The target is a PPOX class F420-dependent oxidoreductase from an Anaerolineales bacterium: MVTLTDLGNEQFISLETFRKNGQGVKTPVWVVGEGDKVYVWTQRESWKVKRIRNNSQVRLAKSDQRGNTSGEWVSAQAHVLDTPEERAKMRQRLTQKYGLMARLFLLMGRLRGNSDGQVVIEISAE
The binder is a 93-residue minibinder, and this is the starting design: EMEKVKREIAKALKVKDKEKRKEAVEQVFVDIFYDMFMEIKKSKSEKEIDKILLKFAFIPLYVQDEAAKKEPGAFTDDYLGGLYLRGKELANQ

Modelled complex:
Amino acid sequence: MVTLTDLGNEQFISLETFRKNGQGVKTPVWVVGEGDKVYVWTQRESWKVKRIRNNSQVRLAKSDQRGNTSGEWVSAQAHVLDTPEERAKMRQRLTQKYGLMARLFLLMGRLRGNSDGQVVIEISAE
Amino acid sequence: EMEKVKREIAKALKVKDKEKRKEAVEQVFVDIFYDMFMEIKKSKSEKEIDKILLKFAFIPLYVQDEAAKKEPGAFTDDYLGGLYLRGKELANQ
Repeated sequence: MVTLTDLGNEQFISLETFRKNGQGVKTPVWVVGEGDKVYVWTQRESWKVKRIRNNSQVRLAKSDQRGNTSGEWVSAQAHVLDTPEERAKMRQRLTQKYGLMARLFLLMGRLRGNSDGQVVIEISAE
Repeated sequence: EMEKVKREIAKALKVKDKEKRKEAVEQVFVDIFYDMFMEIKKSKSEKEIDKILLKFAFIPLYVQDEAAKKEPGAFTDDYLGGLYLRGKELANQ
């Protein structure tokens, strides 16, 4: 039995979000588990964020680096956190988990000039 | 390094078959990250690592922009994480 906490420890996760007609859309995401929750870093203007704002139900599964999923899908609830404080917390989580990789990709984001264009998705058990 | 990468992405984007083109672009990213890790292995300080990261941050941005002209949204940062790890693995062999 795979839990949300187990998925928060995985290197790669597929996140499924739902259109208004109920159709699921699966996308690869970077995740950080903290406590009993999982946090996702993504662009504010992405379709996954729009879908979550309309329907907070999501599913997660373990994925490989190419997006191929394996194992059980876990149902969860998602909430968008869009404040500078939550972004700063998430940058710290990413750096703690991913180290040099996070340093590189966060630097790439700064060079794009879009340092506050991301949001945090907080994912919790149903 | 940038001039080499410019030639490589231009060549990759000429591949007609969509799946083979995707693989060719992926390899450009993997090679960039491999080269970065080879430089990091030779570094002697955190200051040198910071300089390497800055140098190599510009290169994947260029490739993302070029790839987006043909396939918008295909090579997001989330997707590049896996390619980064592939390059790291190859550099550590």

The site is a greasy stretch of target helix, Leu100 to Leu111, edged by Arg103 and Arg112, with strand residues Phe12, Val29 and Trp30 and the loop residues Gln11, Gln65 and Arg66 nearby. Binder helix 2 sets Phe33 and Met36 on target Leu104, and Phe37 on Leu100. Helix 3 brings Leu53, Leu54, Ala57, Phe58, Pro60 and Leu61 to the leucines and Met108, while Glu46 and Asp50 form salt bridges with Arg103. On helix 4, Asp77 pairs with Arg112, and Tyr84 and Leu85 both meet Met101.

Structures and verdicts alike are computed, and no experiment stands behind them. Each candidate is compared with the parent, the best design so far, and replaces it only by coming out ahead.

Problem: A candidate carries the mutations A57Q on helix 3, and G82R and R86E on helix 4. How does it compare with the parent?

Solution: It comes out behind in the prediction, so the parent stays. Gln57 keeps Ala57's contact with target Leu107 and adds Leu111. Arg82 rests on Phe12 and Gln65 and hydrogen-bonds to the backbone of Gln65, where Gly82 had only slight contact. Arg86 sat near target Arg66, like charge facing like; Glu86 finds no steady partner. The contacts don't explain the loss.

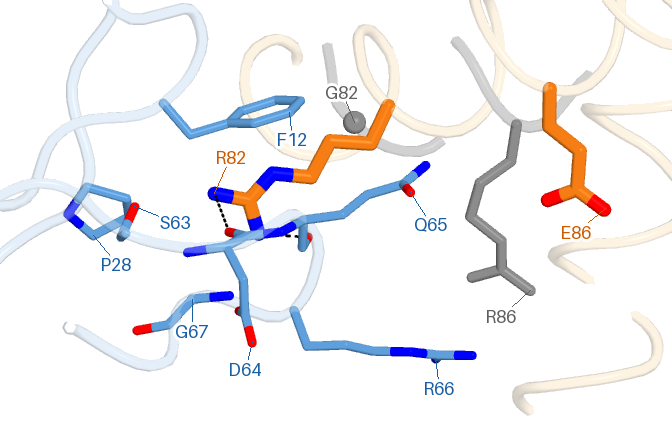
G82R and R86E near target Phe12, Gln65 and Arg66, with the old side chains gray, the new ones orange and the target's residues blue. The close-ups each come from a single predicted structure, whose polar contacts are dashed; only those that persist from model to model count as bonds in the text.

Problem: Take the same parent and introduce L61Y on helix 3, with L80I and Y84I on helix 4. What happens?

Solution: This candidate is behind in the prediction. Tyr61 gives up Leu61's contact with target Leu111, and Ile80 trades Phe105 for a faint touch on Met108. Ile84 still covers Met101, Leu104 and Phe105, but without Tyr84's hydrogen bond to the backbone of Met101. The thinner greasy contact probably contributes, though no single mutation can be blamed.

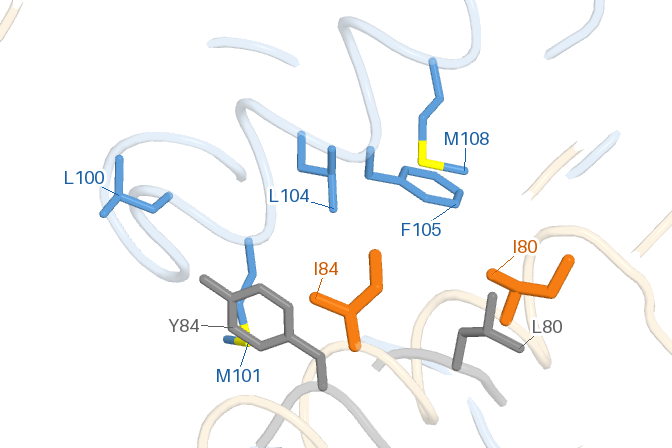
Y84I and L80I beside target Met101, Leu104, Phe105 and Met108.

Problem: What if position 84 becomes charged, through Y84R, while F56L changes helix 3?

Solution: The prediction puts it far behind, and the parent is kept. The model gives no trustworthy placement, so new contacts can't be read. Tyr84 had lain against target Met101, Leu104 and Phe105, while Phe56 only grazed Leu104. A positive charge probably suits that greasy patch poorly, but F56L came along too.

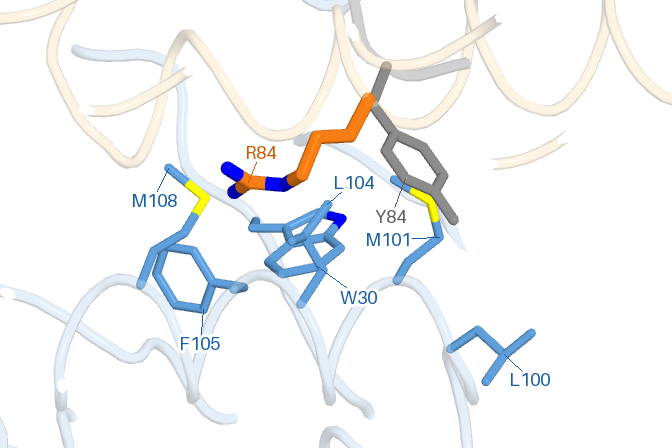
Y84R near target Leu100, Met101, Leu104 and Phe105.

Problem: Now position 84 keeps its ring but loses its hydroxyl, in Y84F. E46Q and F58W on helix 3 join it. Ahead or behind?

Solution: Neither: the candidate comes out level with the parent in the prediction, and the parent stays. Phe84 loses the hydrogen bond to Met101's backbone but keeps the greasy contacts and adds target Leu100. Trp58 holds Leu111 as Phe58 did. Gln46, without a charge, drops the salt bridge to Arg103. Perhaps the retained aromatic contact offsets what is lost.

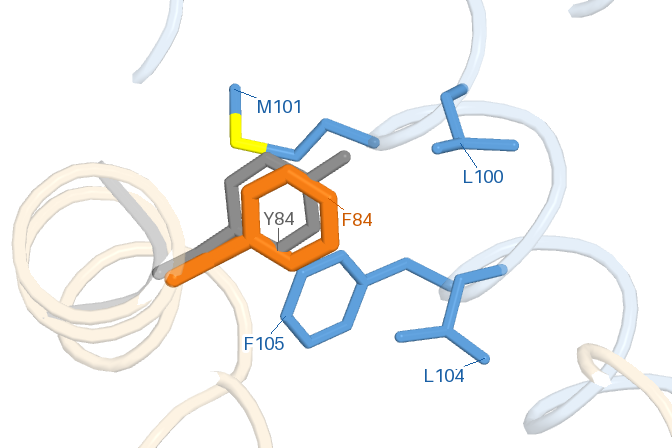
Y84F against target Leu100, Met101, Leu104 and Phe105.

Problem: Helix 4 takes G81P and R86Q. Does the parent give way?

Solution: It doesn't, because the two are level in the prediction. Pro81 presses on target Phe12, Trp30, Met101 and Phe105, which Gly81 had met only lightly. Gln86 removes the like charge near Arg66 and lightly contacts Gln65 and Arg66. Meanwhile Asp77 loses its contact with Phe105. Gains and loss may roughly cancel.

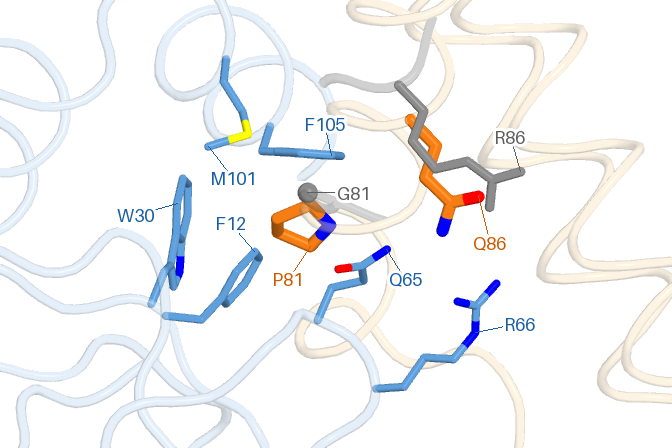
G81P and R86Q near target Phe12, Trp30, Gln65 and Arg66.

Problem: On helix 3, A57W swaps a very small side chain for a very large one, and P60V changes a neighbor. How does the candidate fare?

Solution: Far behind, according to the prediction. No reliable binding pose emerges. In the parent, Ala57 meets target Leu107 and Pro60 meets Met108. Tryptophan may simply be too big for Ala57's place, though P60V could share the blame.

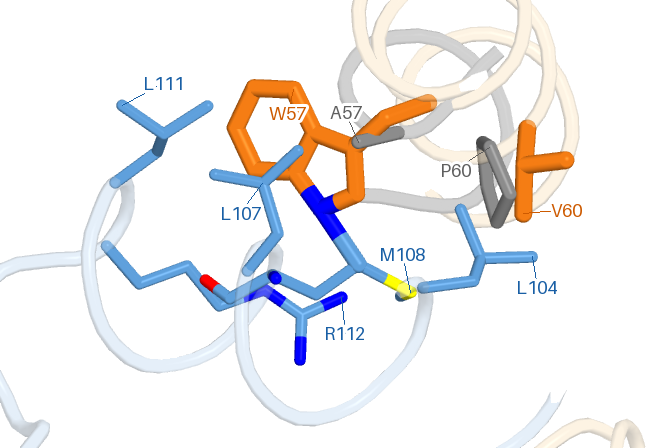
A57W and P60V around target Leu104, Leu107, Met108 and Leu111.

Problem: A candidate combines E26Y and F33L on helix 2 with L53S on helix 3. Where does it land?

Solution: It falls far behind in the prediction, leaving the parent in place. The complex can't be placed with confidence. Glu26 had no steady contact to lose, but Phe33 covered target Leu104, and Leu53 covered Leu100, Arg103 and Leu104. Small, polar serine probably can't replace leucine there, although the trial doesn't separate it from F33L.

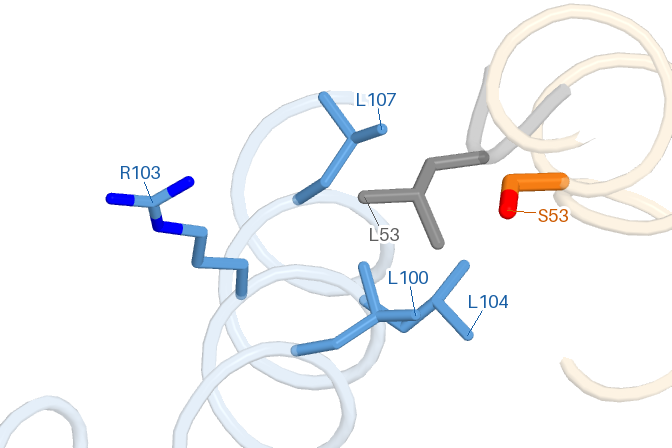
L53S near target Leu100, Arg103, Leu104 and Leu107.

Problem: Three helices change at once: F33K on helix 2, I49W on helix 3 and L85N on helix 4. What does the prediction say?

Solution: Far behind again, with no dependable pose. Phe33 had covered target Leu104, and Leu85 had touched Gln11, Phe12 and Met101; Ile49 made only light contact with Leu100 and Arg103. Putting a charge and a polar amide in place of greasy side chains is a likely cause, but which mutation matters most is unknown.

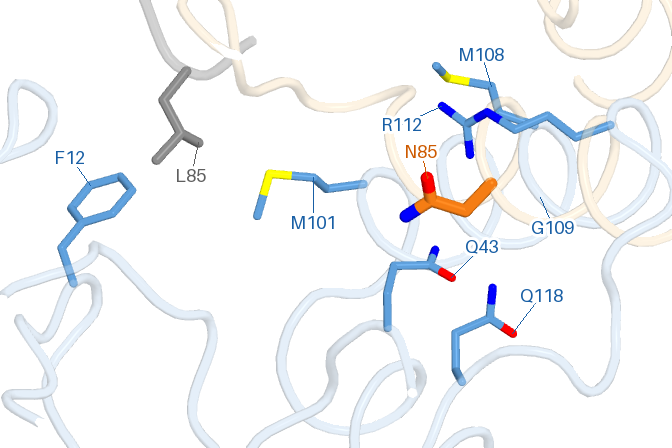
L85N, with the variant laid onto the earlier design's pose, near target Phe12 and Met101.

Problem: Helix 3 receives E46L and F56H. Can the candidate pass the parent?

Solution: No, it comes out behind in the prediction. Leu46 has no charge to pair with target Arg103 and finds no steady contact, and His56 loses Phe56's light touch on Leu104. The missing salt bridge is a tempting reason, but E46Q also lost it in a candidate that came out level, so the cause stays open.

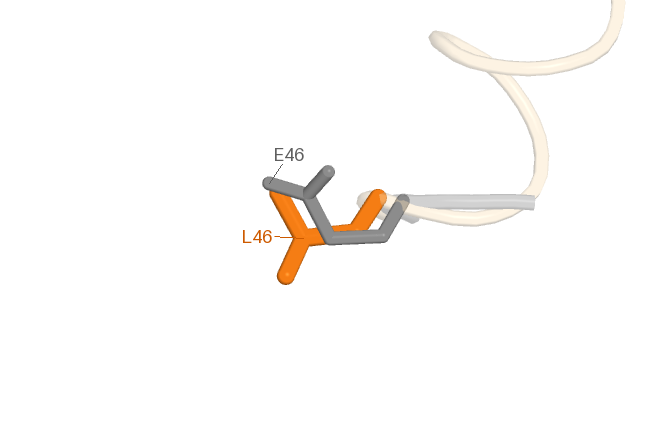
E46L, with the old binder laid onto the new pose and no target residue close enough to be drawn.

Problem: Does more greasy surface at position 57 help? Here A57I comes with F56L.

Solution: The candidate is far behind in the prediction, even though Ile57 reaches target Leu104, Met108 and Leu111 as well as Leu107. Leu56 makes no steady contact. Elsewhere, Pro60 lets go of Met108 and Asp77 loses its salt bridge with Arg112, while Asp65 and the backbone of Leu61 pick up Arg112 and Ile40 gains Leu100. The added bulk may disturb its surroundings, but F56L clouds the case.

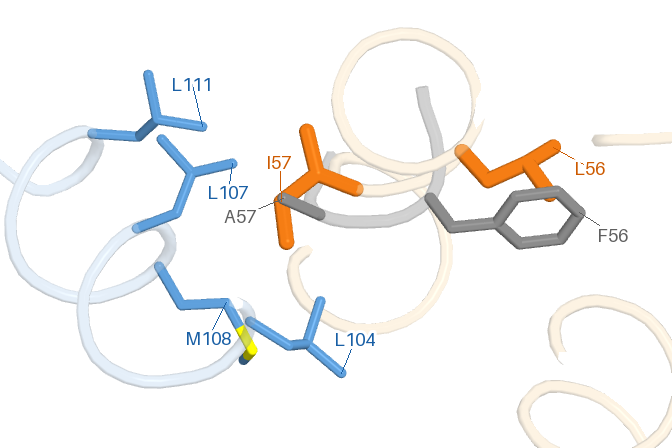
A57I and F56L by target Leu104, Leu107, Met108 and Leu111.

Problem: Gentler changes follow: I49T and L53V on helix 3, and L80M on helix 4. Are they gentle enough?

Solution: Not quite; the candidate is behind in the prediction. Val53, shorter than leucine, keeps target Leu104 but loses Leu100 and Arg103. Thr49 loses Ile49's light contacts, while Met80 holds Phe105 and adds Met108. Asp77 releases both Phe105 and Arg112, though Asp65 and Leu61's backbone now engage Arg112. The smaller side chain at 53 may be part of the reason.

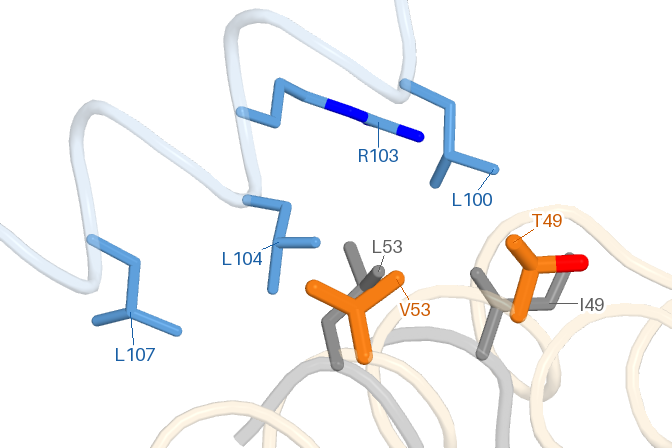
L53V and I49T near target Leu100, Arg103, Leu104 and Leu107.

Problem: L61D on helix 3 offers a negative charge, and D78N on helix 4 removes one. Is that a good exchange?

Solution: The prediction places the candidate behind. Asp61 does form a salt bridge with target Arg112, but the contacts with Met108 and Leu111 are gone. Asn78 rests on Val29 and Trp30, without the backbone hydrogen bond that residue 78 had made to Trp30. One new charge pair seems not to repay these losses.

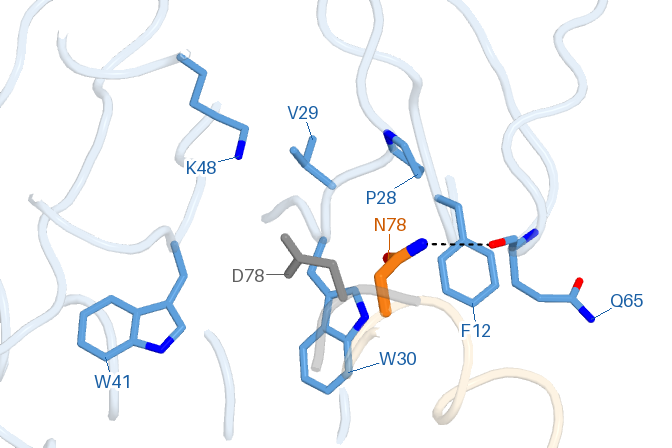
D78N near target Phe12, Pro28, Val29 and Trp30.

Problem: Now M36E on helix 2 joins A57D and L61A on helix 3. What becomes of the interface?

Solution: It comes out far behind in the prediction, with no pose to trust. Met36 had covered target Leu104, Ala57 had met Leu107, and Leu61 had spanned Met108, Leu111 and Arg112. Two acids and a shortened side chain probably suit these greasy surfaces badly, but their shares can't be separated.

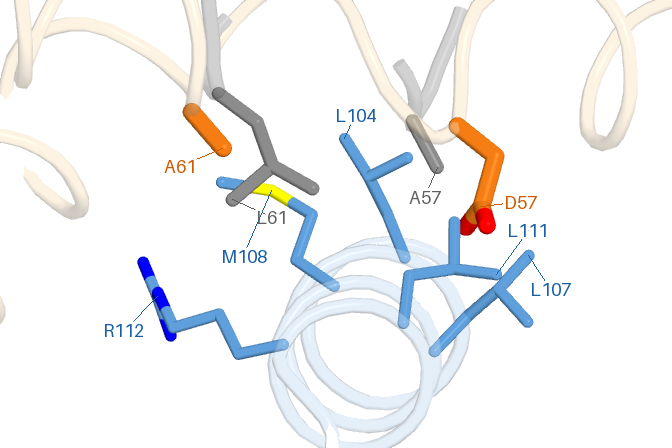
A57D and L61A, with the variant laid onto the earlier design's pose, near target Leu104, Leu107, Met108 and Leu111.

Problem: E46Q returns on helix 3, this time with F33N on helix 2. Is the outcome familiar?

Solution: It isn't: this candidate is far behind in the prediction, and its placement is uncertain. Phe33 had rested on target Leu104, and Glu46 had paired with Arg103. Since E46Q was part of a candidate that came out level, suspicion leans toward F33N, where a polar side chain replaces a greasy ring.

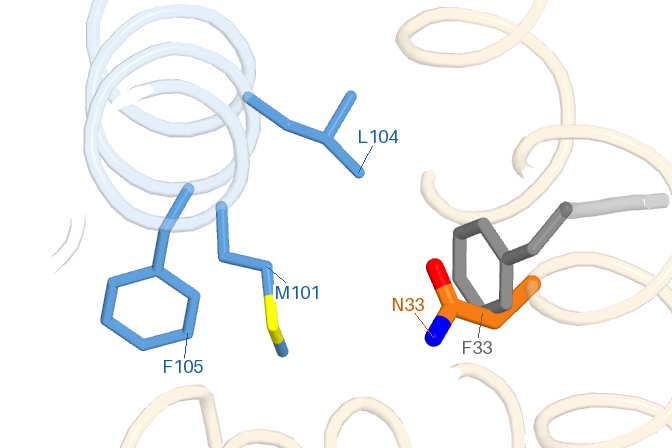
F33N near target Met101, Leu104 and Phe105.

Problem: I40T on helix 2, E46A on helix 3 and L85Y on helix 4 come together. Which way does the balance tip?

Solution: Neither way, as the candidate matches the parent in the prediction and doesn't replace it. Tyr85 keeps target Gln11, Phe12 and Met101 and adds Tyr98. Ala46 gives up the salt bridge with Arg103, and Thr40 touches Leu100 as lightly as Ile40 did. The larger contact at 85 may make up for the lost charge pair.

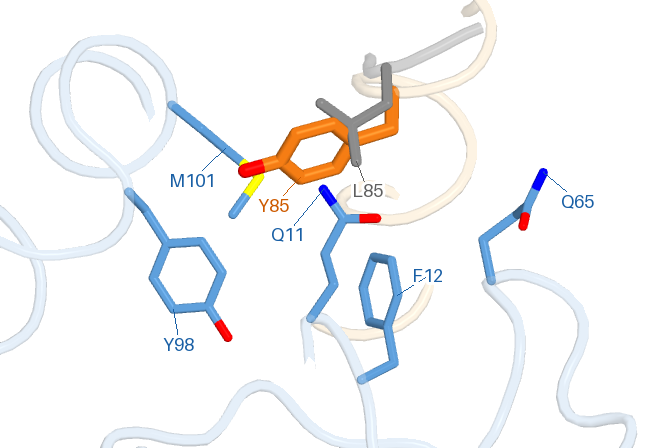
L85Y near target Gln11, Phe12, Tyr98 and Met101.

Problem: F37H makes helix 2 more polar, while G81A adds a single methyl group on helix 4. Does the pair move the design forward?

Solution: Yes, it comes out ahead in the prediction and becomes the new parent. His37 keeps only a light touch on target Leu100, but Ile40 now covers that residue. Ala81 settles on Phe12 and Met101. Asp78 gains contact with Val29 and a side-chain hydrogen bond to Trp30's backbone, while Leu85 lets go of Gln11 and Phe12. The extra nonpolar surface at 81 may help, but F37H isn't ruled out.

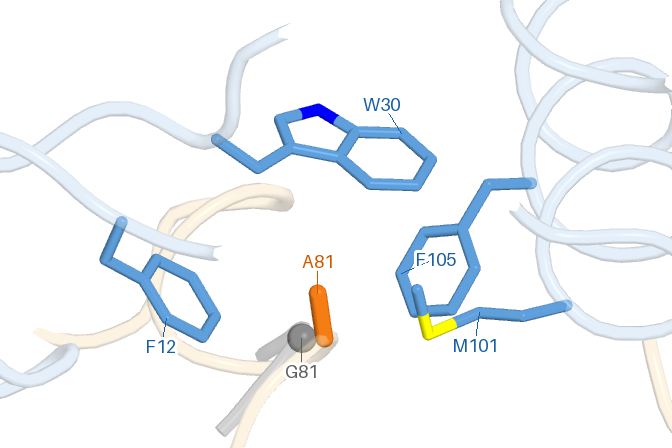
G81A near target Phe12, Trp30, Met101 and Phe105.

Problem: To this new parent, which carries F37H and G81A, add E8K on helix 1, V63G on helix 3 and L85M on helix 4. Is there more to gain?

Solution: There is: the candidate comes out ahead in the prediction and takes over as parent. Met85 touches target Gln11, Phe12, Tyr98 and Met101, where Leu85 had kept only Met101. Positions 8 and 63 have no steady target contact before or after. The broader greasy contact at 85 is the likeliest reason, though not an isolated one.

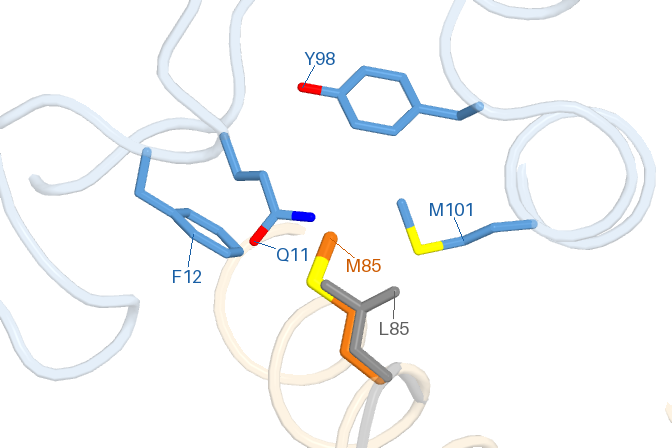
L85M near target Gln11, Phe12, Tyr98 and Met101.

Problem: With all five of those mutations in place, helix 3 is given D50L and A57G. Does the parent hold?

Solution: It holds, since the candidate lands far behind in the prediction. Leu50 can't form Asp50's salt bridge with target Arg103, and Gly57 trades Leu107 for a faint touch on Met108. Asp77 loses Arg112, which Asp65 picks up, and Asp78 loses a hydrogen bond to Trp30. The lost charge pair is a plausible reason, with A57G also in play.

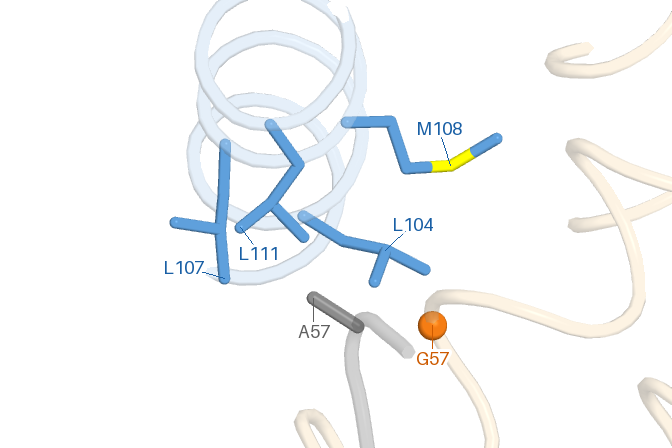
A57G near target Leu104, Leu107, Met108 and Leu111.

The best design is therefore the parent carrying E8K, F37H, V63G, G81A and L85M, and it comes out far ahead of the starting design in the prediction: EMEKVKRKIAKALKVKDKEKRKEAVEQVFVDIFYDMHMEIKKSKSEKEIDKILLKFAFIPLYGQDEAAKKEPGAFTDDYLAGLYMRGKELANQ

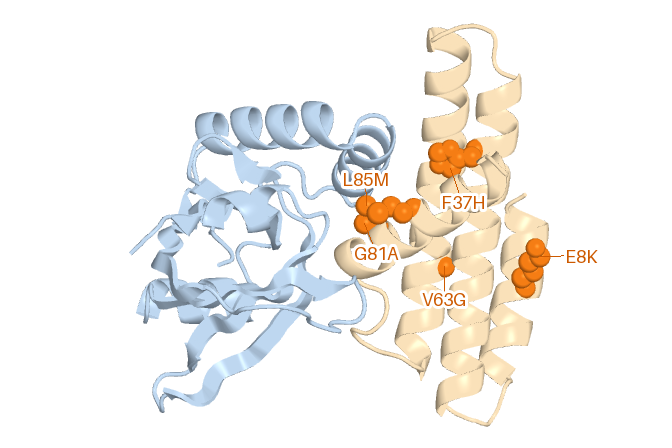
The whole final complex, with the target pale blue, the binder pale orange and the side chains that differ from the start shown as orange spheres.

What does this target want from a binder? The predictions favor a greasy core against Leu100, Leu104, Leu107, Met108 and Leu111. Phe33, Leu53 and Leu61 serve it, and every candidate that replaced one of them fell behind, always with other mutations present. Position 57 seems to want alanine: larger, polar, charged and smaller replacements all lost ground, again in company. Position 84 favors an aromatic ring, since phenylalanine came out level while candidates with isoleucine or arginine did not. At 85, methionine or tyrosine reaches more of the target than leucine, and the candidate with asparagine fell far behind. Position 81 accepts small, nonpolar additions.

Acids suit the rim, where Asp50 meets Arg103 and Asp77 meets Arg112. Glu46 looks less essential, because two candidates without its salt bridge came out level. The predictions advise against putting charged or polar side chains into the greasy core, and against counting contacts alone: A57I gained several, and its candidate still fell far behind.